Biochemist: The target is a tRNA-binding protein from a Nitrososphaerota archaeon: MSLSFAEFAKVEMRVGKIVEIDDIPQARNPMYKLKIDLGPLGVKQCVGGVKSHYTRTQLLGRQVVVVVNLQPKSVAGVTSECMMLAAFDEKDIALLTPDREMPLGTKVA

The starting binder is a nanobody: QLQLVESGGGLVQAGGSMRLSCAASRNIATYVVGWHRQAPGKQRELVAKILLTRTYYADSVKGRFTISRDNTKNTVYLQMNSLKVEDTAVYYCAAYDEMIFVYYWGQGTQVTVSS

Predicted starting complex, target first:
Amino acid sequence: MSLSFAEFAKVEMRVGKIVEIDDIPQARNPMYKLKIDLGPLGVKQCVGGVKSHYTRTQLLGRQVVVVVNLQPKSVAGVTSECMMLAAFDEKDIALLTPDREMPLGTKVA
Amino acid sequence: QLQLVESGGGLVQAGGSMRLSCAASRNIATYVVGWHRQAPGKQRELVAKILLTRTYYADSVKGRFTISRDNTKNTVYLQMNSLKVEDTAVYYCAAYDEMIFVYYWGQGTQVTVSS
């Protein structure tokens, strides 16, 4: 079964940059609270279970691809307002990033 | 935080059937839910998983095991038929939240298949 373009177009994806990284002390799973700078769209907070796969140094300042129009979700008492895109399997996760630096807030399709 | 509780394990003769249940403490309709198993001295392996209506089975269990879900009960099942001694393992329920890349695991239930 195929997806219509009109359905796909409802998903809003943008280039963002990780500008803050905090632990979630109450969380039982290895995850971070991240602040993502989306340029003209402002800063959004998200939660990502990438703590076992990335160091803070690898994350801070990294450009990421972010879905910005999902309903917020509470995770271990923290509000997650967006979703980073990644390729993943049972053992590993790789965050998607533009293959060269782009202006923050740039549309992704 | 999401909690998962497995039940239904035990001792069964080869060729027999058994049904495992995984009860979730909250709605898991949007999670990828699966069963993994770990035999003595071996690494944990994926047996079956379900997301919405799509299912996956390891080659070693295809045609014998069926994963299903009841969203009204927040429960996922593994029906195991034609059991073999090599199916002996601790079976774990796992739920994966793809929005945030986090696994939640149950404590496991023992399945022992005797010849």

Where do they meet?

Structural biologist: Mostly at the binder's CDR3 loop, which lies across strands and loops of the target. The target offers nonpolar side chains such as Val47, Val75, Phe88 and Ile93, accessible backbone at Gly49, and the charged Lys73 and Glu90. Numbering runs sequentially along each chain, without an antibody scheme. All structures and binding outcomes here are computed, not measured.

Biochemist: Each trial alters the best design so far, the template. What does I100D do in CDR3?

Structural biologist: Binder Ile100 touches target Val47 and Val75, and its backbone hydrogen-bonds to that of Gly49. With aspartate, predicted binding is weaker. Asp100 keeps the backbone bond and gains a salt bridge to target Lys73, but loses Val75. The charge pair probably fails to repay the lost nonpolar contact.

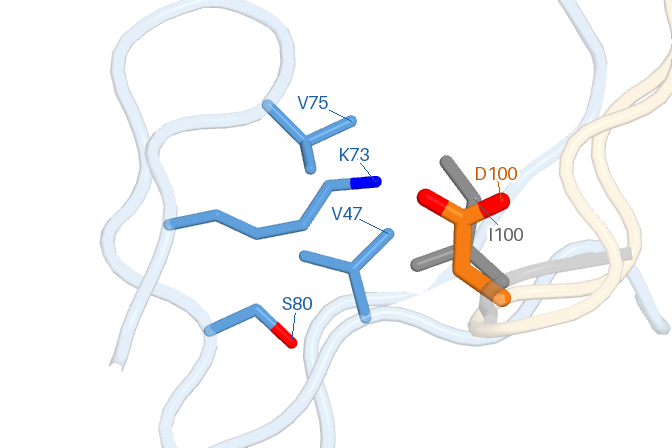
Substitution I100D, with the old side chain gray, the new one orange, and target Val47, Lys73, Val75 and Ser80 blue. Only one of the repeated predictions is pictured each time, with dashes for its possible hydrogen bonds; the text counts only contacts that most of the models share.

Biochemist: And aspartate next door, M99D?

Structural biologist: Binder Met99 rests against target Lys73 and Met83. Predicted binding is about the same, so the template keeps methionine. Asp99 still touches Met83 and forms a salt bridge with Lys73, apparently an even trade.

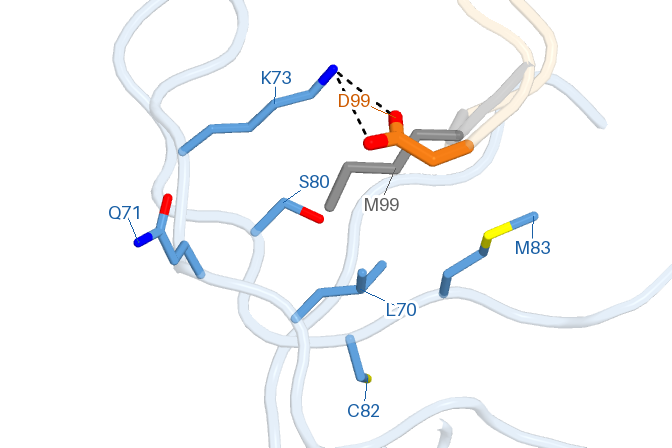
M99D beside target Leu70, Lys73 and Met83.

Biochemist: What about Y103R, further along CDR3?

Structural biologist: Binder Tyr103 hydrogen-bonds through its backbone to target Asn29. The substitution is predicted to improve binding and joins the template. Arg103 keeps that bond, and binder Gln1 gains contact with target Ala76. These contacts hardly explain the gain, though attraction to the nearby target Glu90 may contribute.

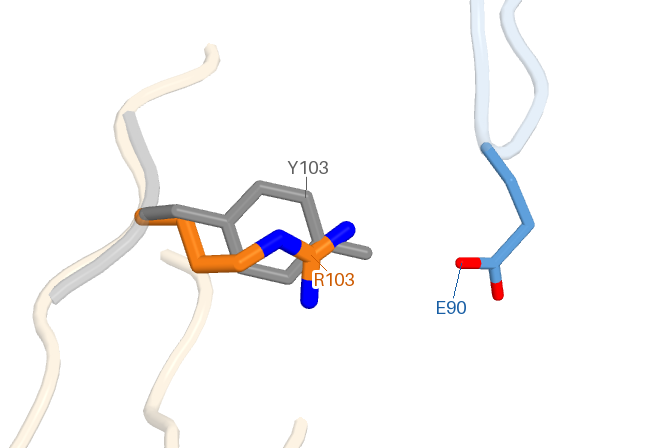
Y103R with target Glu90.

Biochemist: What happens with F101I and R103N together?

Structural biologist: Binder Phe101, in CDR3, sits against target Gly49, Met84, Ala86, Phe88 and Ile93, while Arg103 has its backbone bond to Asn29. The pair is expected to hurt and is dropped. Ile101 gains target Val50 and a backbone bond to Gly49, but loses Ala86 and Phe88. Asn103 only grazes Asn29, and binder Gln1 loses contacts too. Either substitution could be responsible.

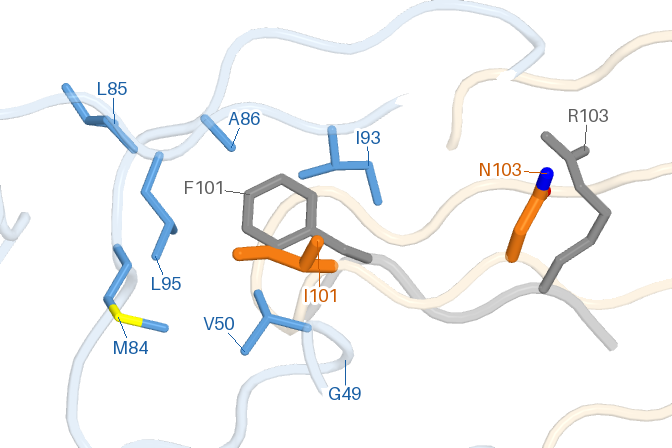
F101I and R103N, with target residues including Gly49, Val50, Met84 and Ile93.

Biochemist: And F101L alone?

Structural biologist: It replaces the same ring, in the largely nonpolar patch around target Ala86 and Ile93. This variant is predicted to bind better and becomes the template. Leu101 keeps the ring's contacts except Phe88. Binder His36 and Arg103 now touch target Glu90, and Arg103 hydrogen-bonds to the backbone of target Asp89. Leucine's shape may let the neighboring surfaces settle closer.

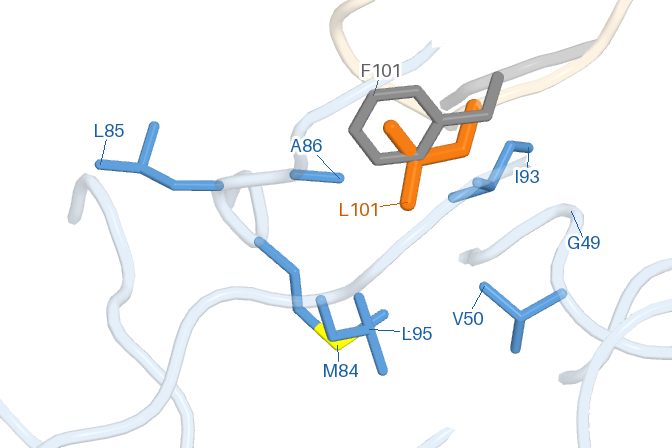
F101L among target Gly49, Met84, Ala86 and Ile93.

Biochemist: What does reversing a charge in CDR2, K49E, do?

Structural biologist: Binder Lys49 forms a salt bridge with target Glu90. The reversal is predicted to impair binding, so lysine stays. Glu49 finds no lasting partner, binder Arg103 loses Glu90, and Leu101 loses target Gly49. Replacing attraction with repulsion is the likely cause.

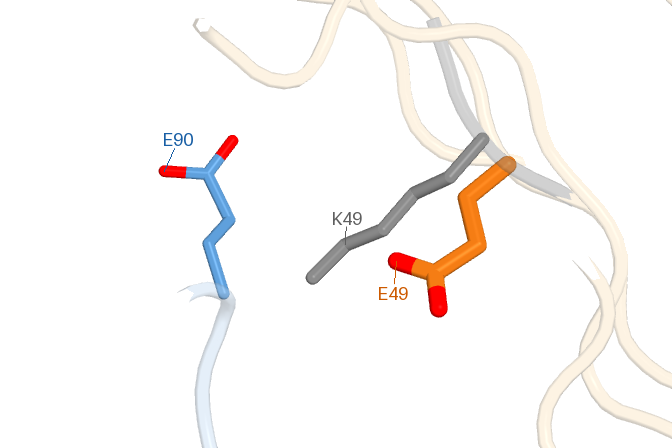
K49E with target Glu90.

Biochemist: Back in CDR3, how does Y96K fare?

Structural biologist: Binder Tyr96 lies against target Phe88. By the model, the lysine variant is less likely to bind. Lys96 still reaches Phe88, but target Glu90 changes partners, gaining a salt bridge to binder Arg103 while losing Lys49 and His36. A flexible, charged chain probably supports this surface less well than a ring.

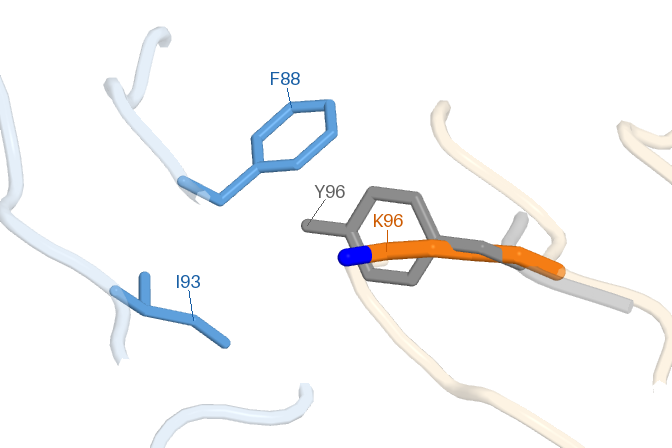
Y96K beside target Phe88 and Ile93.

Biochemist: And Y96T?

Structural biologist: The template still has Tyr96 against target Phe88. Predicted binding is weaker with threonine, so it is not kept. Thr96 makes no persistent contact, and although binder Leu101 now touches Phe88, Arg103 loses its bond to target Asp89. Threonine seems too short to stand in for the ring.

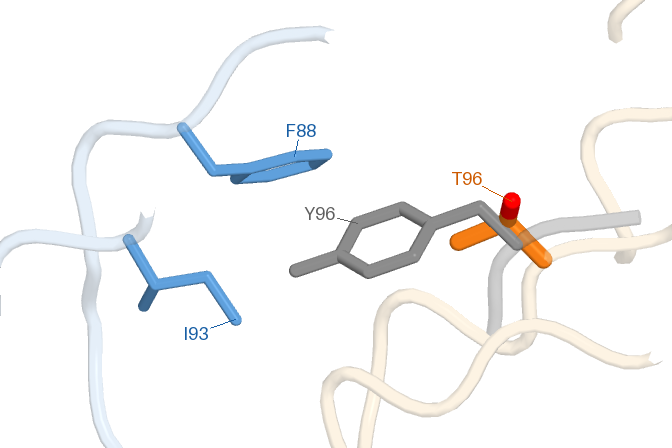
Y96T beside target Phe88 and Ile93.

Biochemist: What about D97R?

Structural biologist: Binder Asp97, in CDR3, forms a salt bridge with target Lys73. The variant is predicted to bind far worse and is set aside. The model cannot place it reliably, so there are no new contacts to interpret. A longer, positive side chain facing Lys73 is a plausible cause.

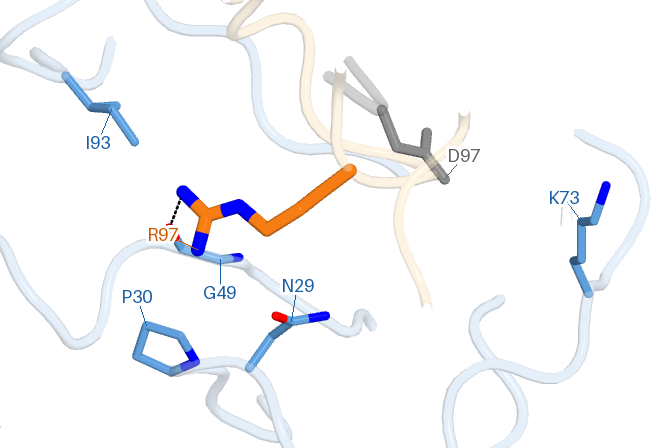
D97R with target residues including Asn29, Gly49 and Lys73.

Biochemist: And D97Y combined with I100V?

Structural biologist: These replace the aspartate paired with target Lys73 and the isoleucine touching target Val47 and Val75. Predicted binding is far weaker, and the template stands. Again no trustworthy bound arrangement emerges. Losing the salt bridge would fit both trials at position 97, but the shorter valine may add to the cost.

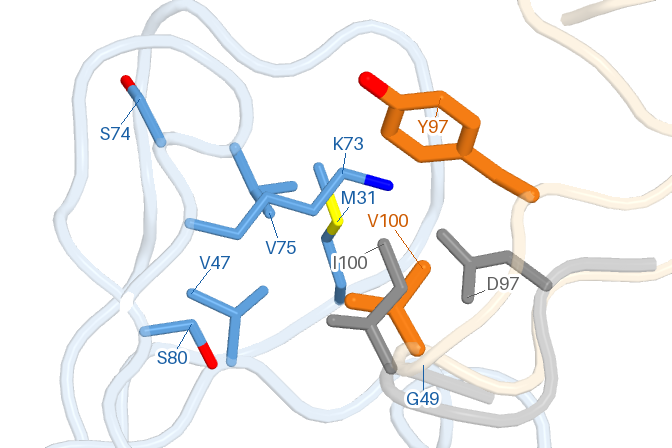
D97Y and I100V with target residues including Val47, Lys73 and Val75.

Biochemist: What comes of Y96F with E98R?

Structural biologist: Binder Tyr96 and Glu98 both lean on target Phe88. Together the substitutions are expected to help, and both enter the template. Phe96 and Arg98 keep that contact, Phe96 also reaches target Ile93, and binder Tyr31 gains a hydrogen bond to target Lys73. A ring without the hydroxyl may suit this nonpolar patch, but its effect cannot be separated from the charge reversal.

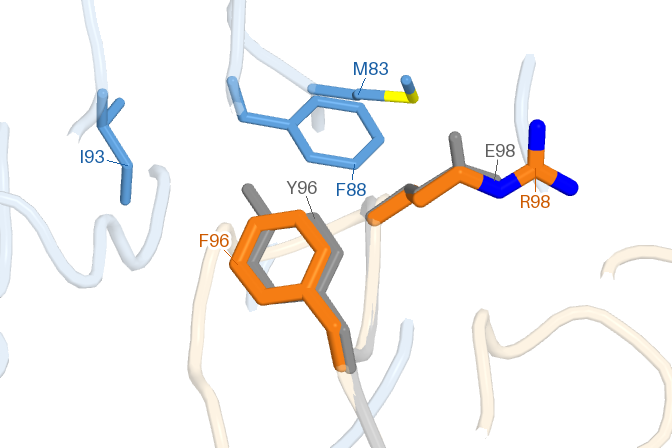
Y96F and E98R near target Met83, Phe88 and Ile93.

Biochemist: How about R54Y with R103N?

Structural biologist: Binder Arg54, in CDR2, has no stable hold on the target, whereas Arg103 engages target Asn29, Asp89 and Glu90. This pair is predicted to bind worse, so both arginines stay. Tyr54 also lacks a partner, and Asn103 keeps only the backbone bond to Asn29. The lost contacts point toward position 103, although the trial does not isolate it.

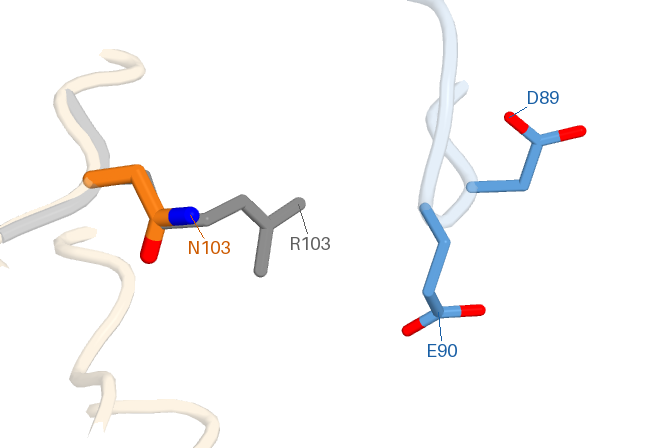
R103N with target Asp89 and Glu90.

Biochemist: What does F96A do?

Structural biologist: Binder Phe96 spans target Phe88 and Ile93. Alanine is predicted to impair binding and is not adopted. Ala96 touches Phe88 but not Ile93. Binder Val32 and Arg98 lose Phe88, while Leu101 and Arg103 pick it up. The ring probably both fills space and positions its neighbors.

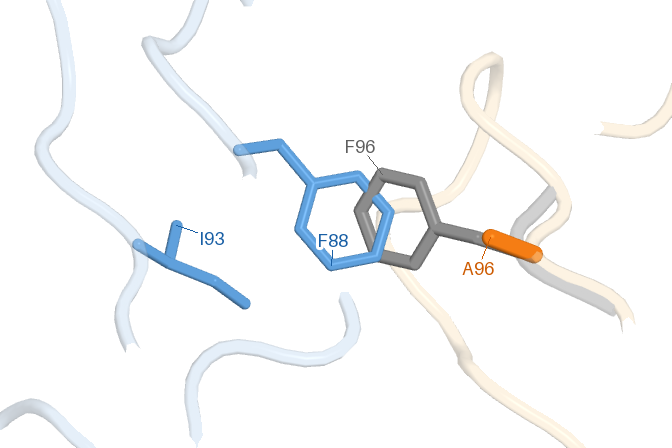
F96A beside target Phe88 and Ile93.

Biochemist: Moving to CDR1, what about Y31R?

Structural biologist: Binder Tyr31 hydrogen-bonds to target Lys73. Arginine makes the design less likely to bind, by the model, so tyrosine remains. Arg31 puts a positive charge close to that lysine, presumably exchanging the bond for repulsion.

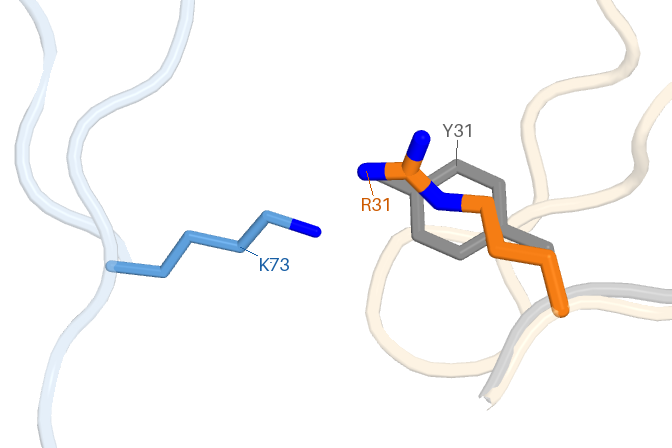
Y31R with target Lys73.

Biochemist: And Y31T?

Structural biologist: This replaces the same tyrosine bonded to target Lys73. It is expected to hurt, and the template is unchanged. Thr31 has no lasting contact with the target, probably because its hydroxyl cannot reach as far.

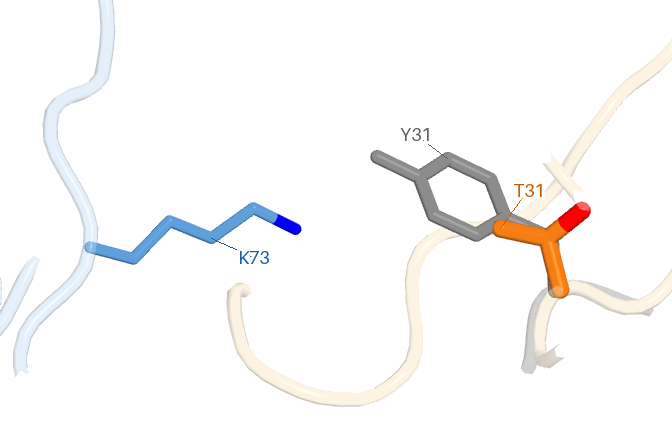
Y31T with target Lys73.

Biochemist: What about Y31D?

Structural biologist: Again the starting point is Tyr31 bonded to target Lys73. Predicted binding is essentially unchanged, and the template keeps tyrosine. Asp31 has no regular partner, binder Arg26 comes near Lys73, and Arg103 loses target Glu90. The contacts do not explain this tolerance, but longer-range attraction between aspartate and Lys73 might compensate in a way threonine cannot.

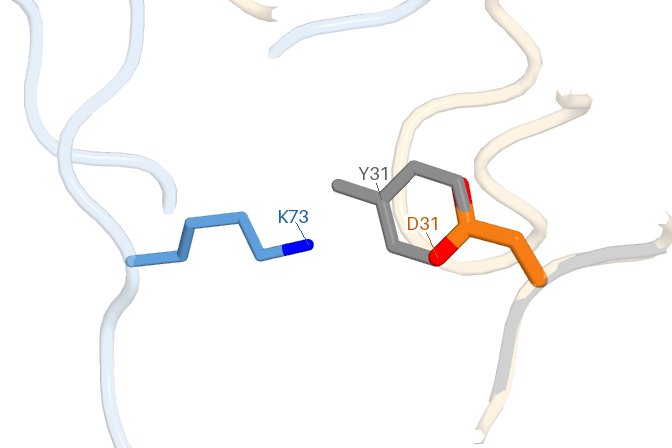
Y31D with target Lys73.

Biochemist: And R98Q together with L101Y?

Structural biologist: Binder Arg98 touches target Phe88, and Leu101 nestles against target Gly49, Ala86 and Ile93. The pair is predicted to bind far worse and is dropped. Gln98 keeps Phe88, while Tyr101 touches Ala86, Phe88 and Ile93 and hydrogen-bonds to the target backbone at Met84 and Ala86. Binder Arg103 gains a salt bridge to target Glu90, but binder Tyr31, Val32 and Leu46 lose contacts. The bulkier tyrosine may shift the interface despite its new bonds, though losing the charge at 98 could also matter.

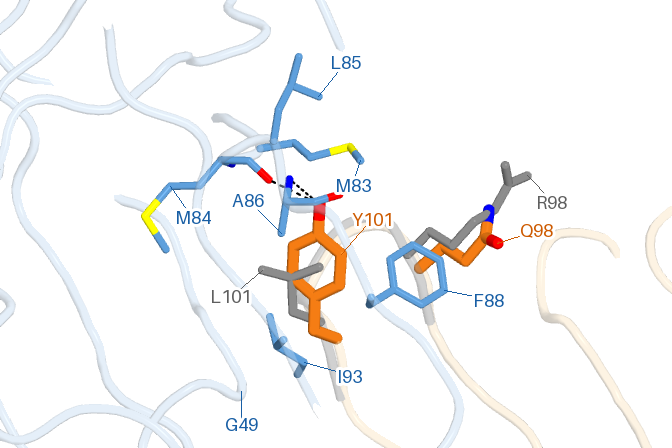
R98Q and L101Y with target residues including Met84, Ala86, Phe88 and Ile93.

Biochemist: Which design ranks highest overall?

Structural biologist: The template carrying Y96F, E98R, F101L and Y103R. It is predicted to bind far better than the start, with a confidently modelled interface.

Its sequence is: QLQLVESGGGLVQAGGSMRLSCAASRNIATYVVGWHRQAPGKQRELVAKILLTRTYYADSVKGRFTISRDNTKNTVYLQMNSLKVEDTAVYYCAAFDRMILVRYWGQGTQVTVSS

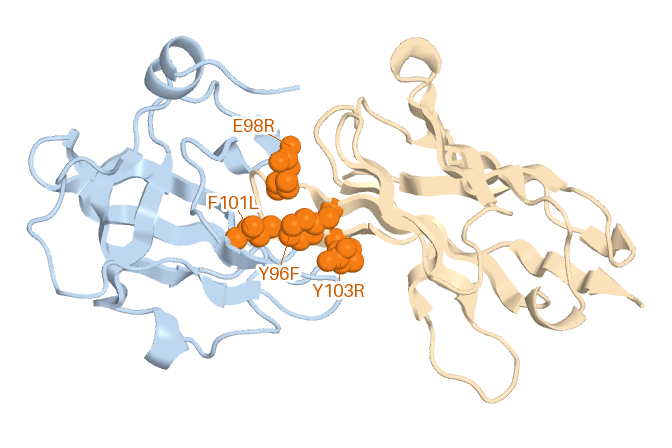
The whole final complex, with the target pale blue, the binder pale orange and side chains that differ from the start as orange spheres.

Biochemist: So what does this target want from a binder?

Structural biologist: The predictions favor a nonpolar CDR3 core flanked by matched charges. In the binder, that means an aromatic ring at 96 against target Phe88 and Ile93, isoleucine at 100 against target Val47 and Val75 with its backbone paired to Gly49, and leucine at 101 beside target Ala86 and Ile93.

Around that core, they favor binder Asp97 and Tyr31 facing target Lys73, and binder Lys49 and Arg103 facing the acidic loop that carries Asp89 and Glu90. Aspartate is tolerated at binder positions 31 and 99, while Arg98 has support only from paired substitutions.

The predictions argue against positive charge at 31 or 97, negative charge at 49 or 100, threonine at 31, and small or charged side chains at 96. The largest predicted losses come with replacing Asp97, or with combining Gln98 and Tyr101. A new salt bridge or hydrogen bond is not necessarily expected to help when it costs existing contacts.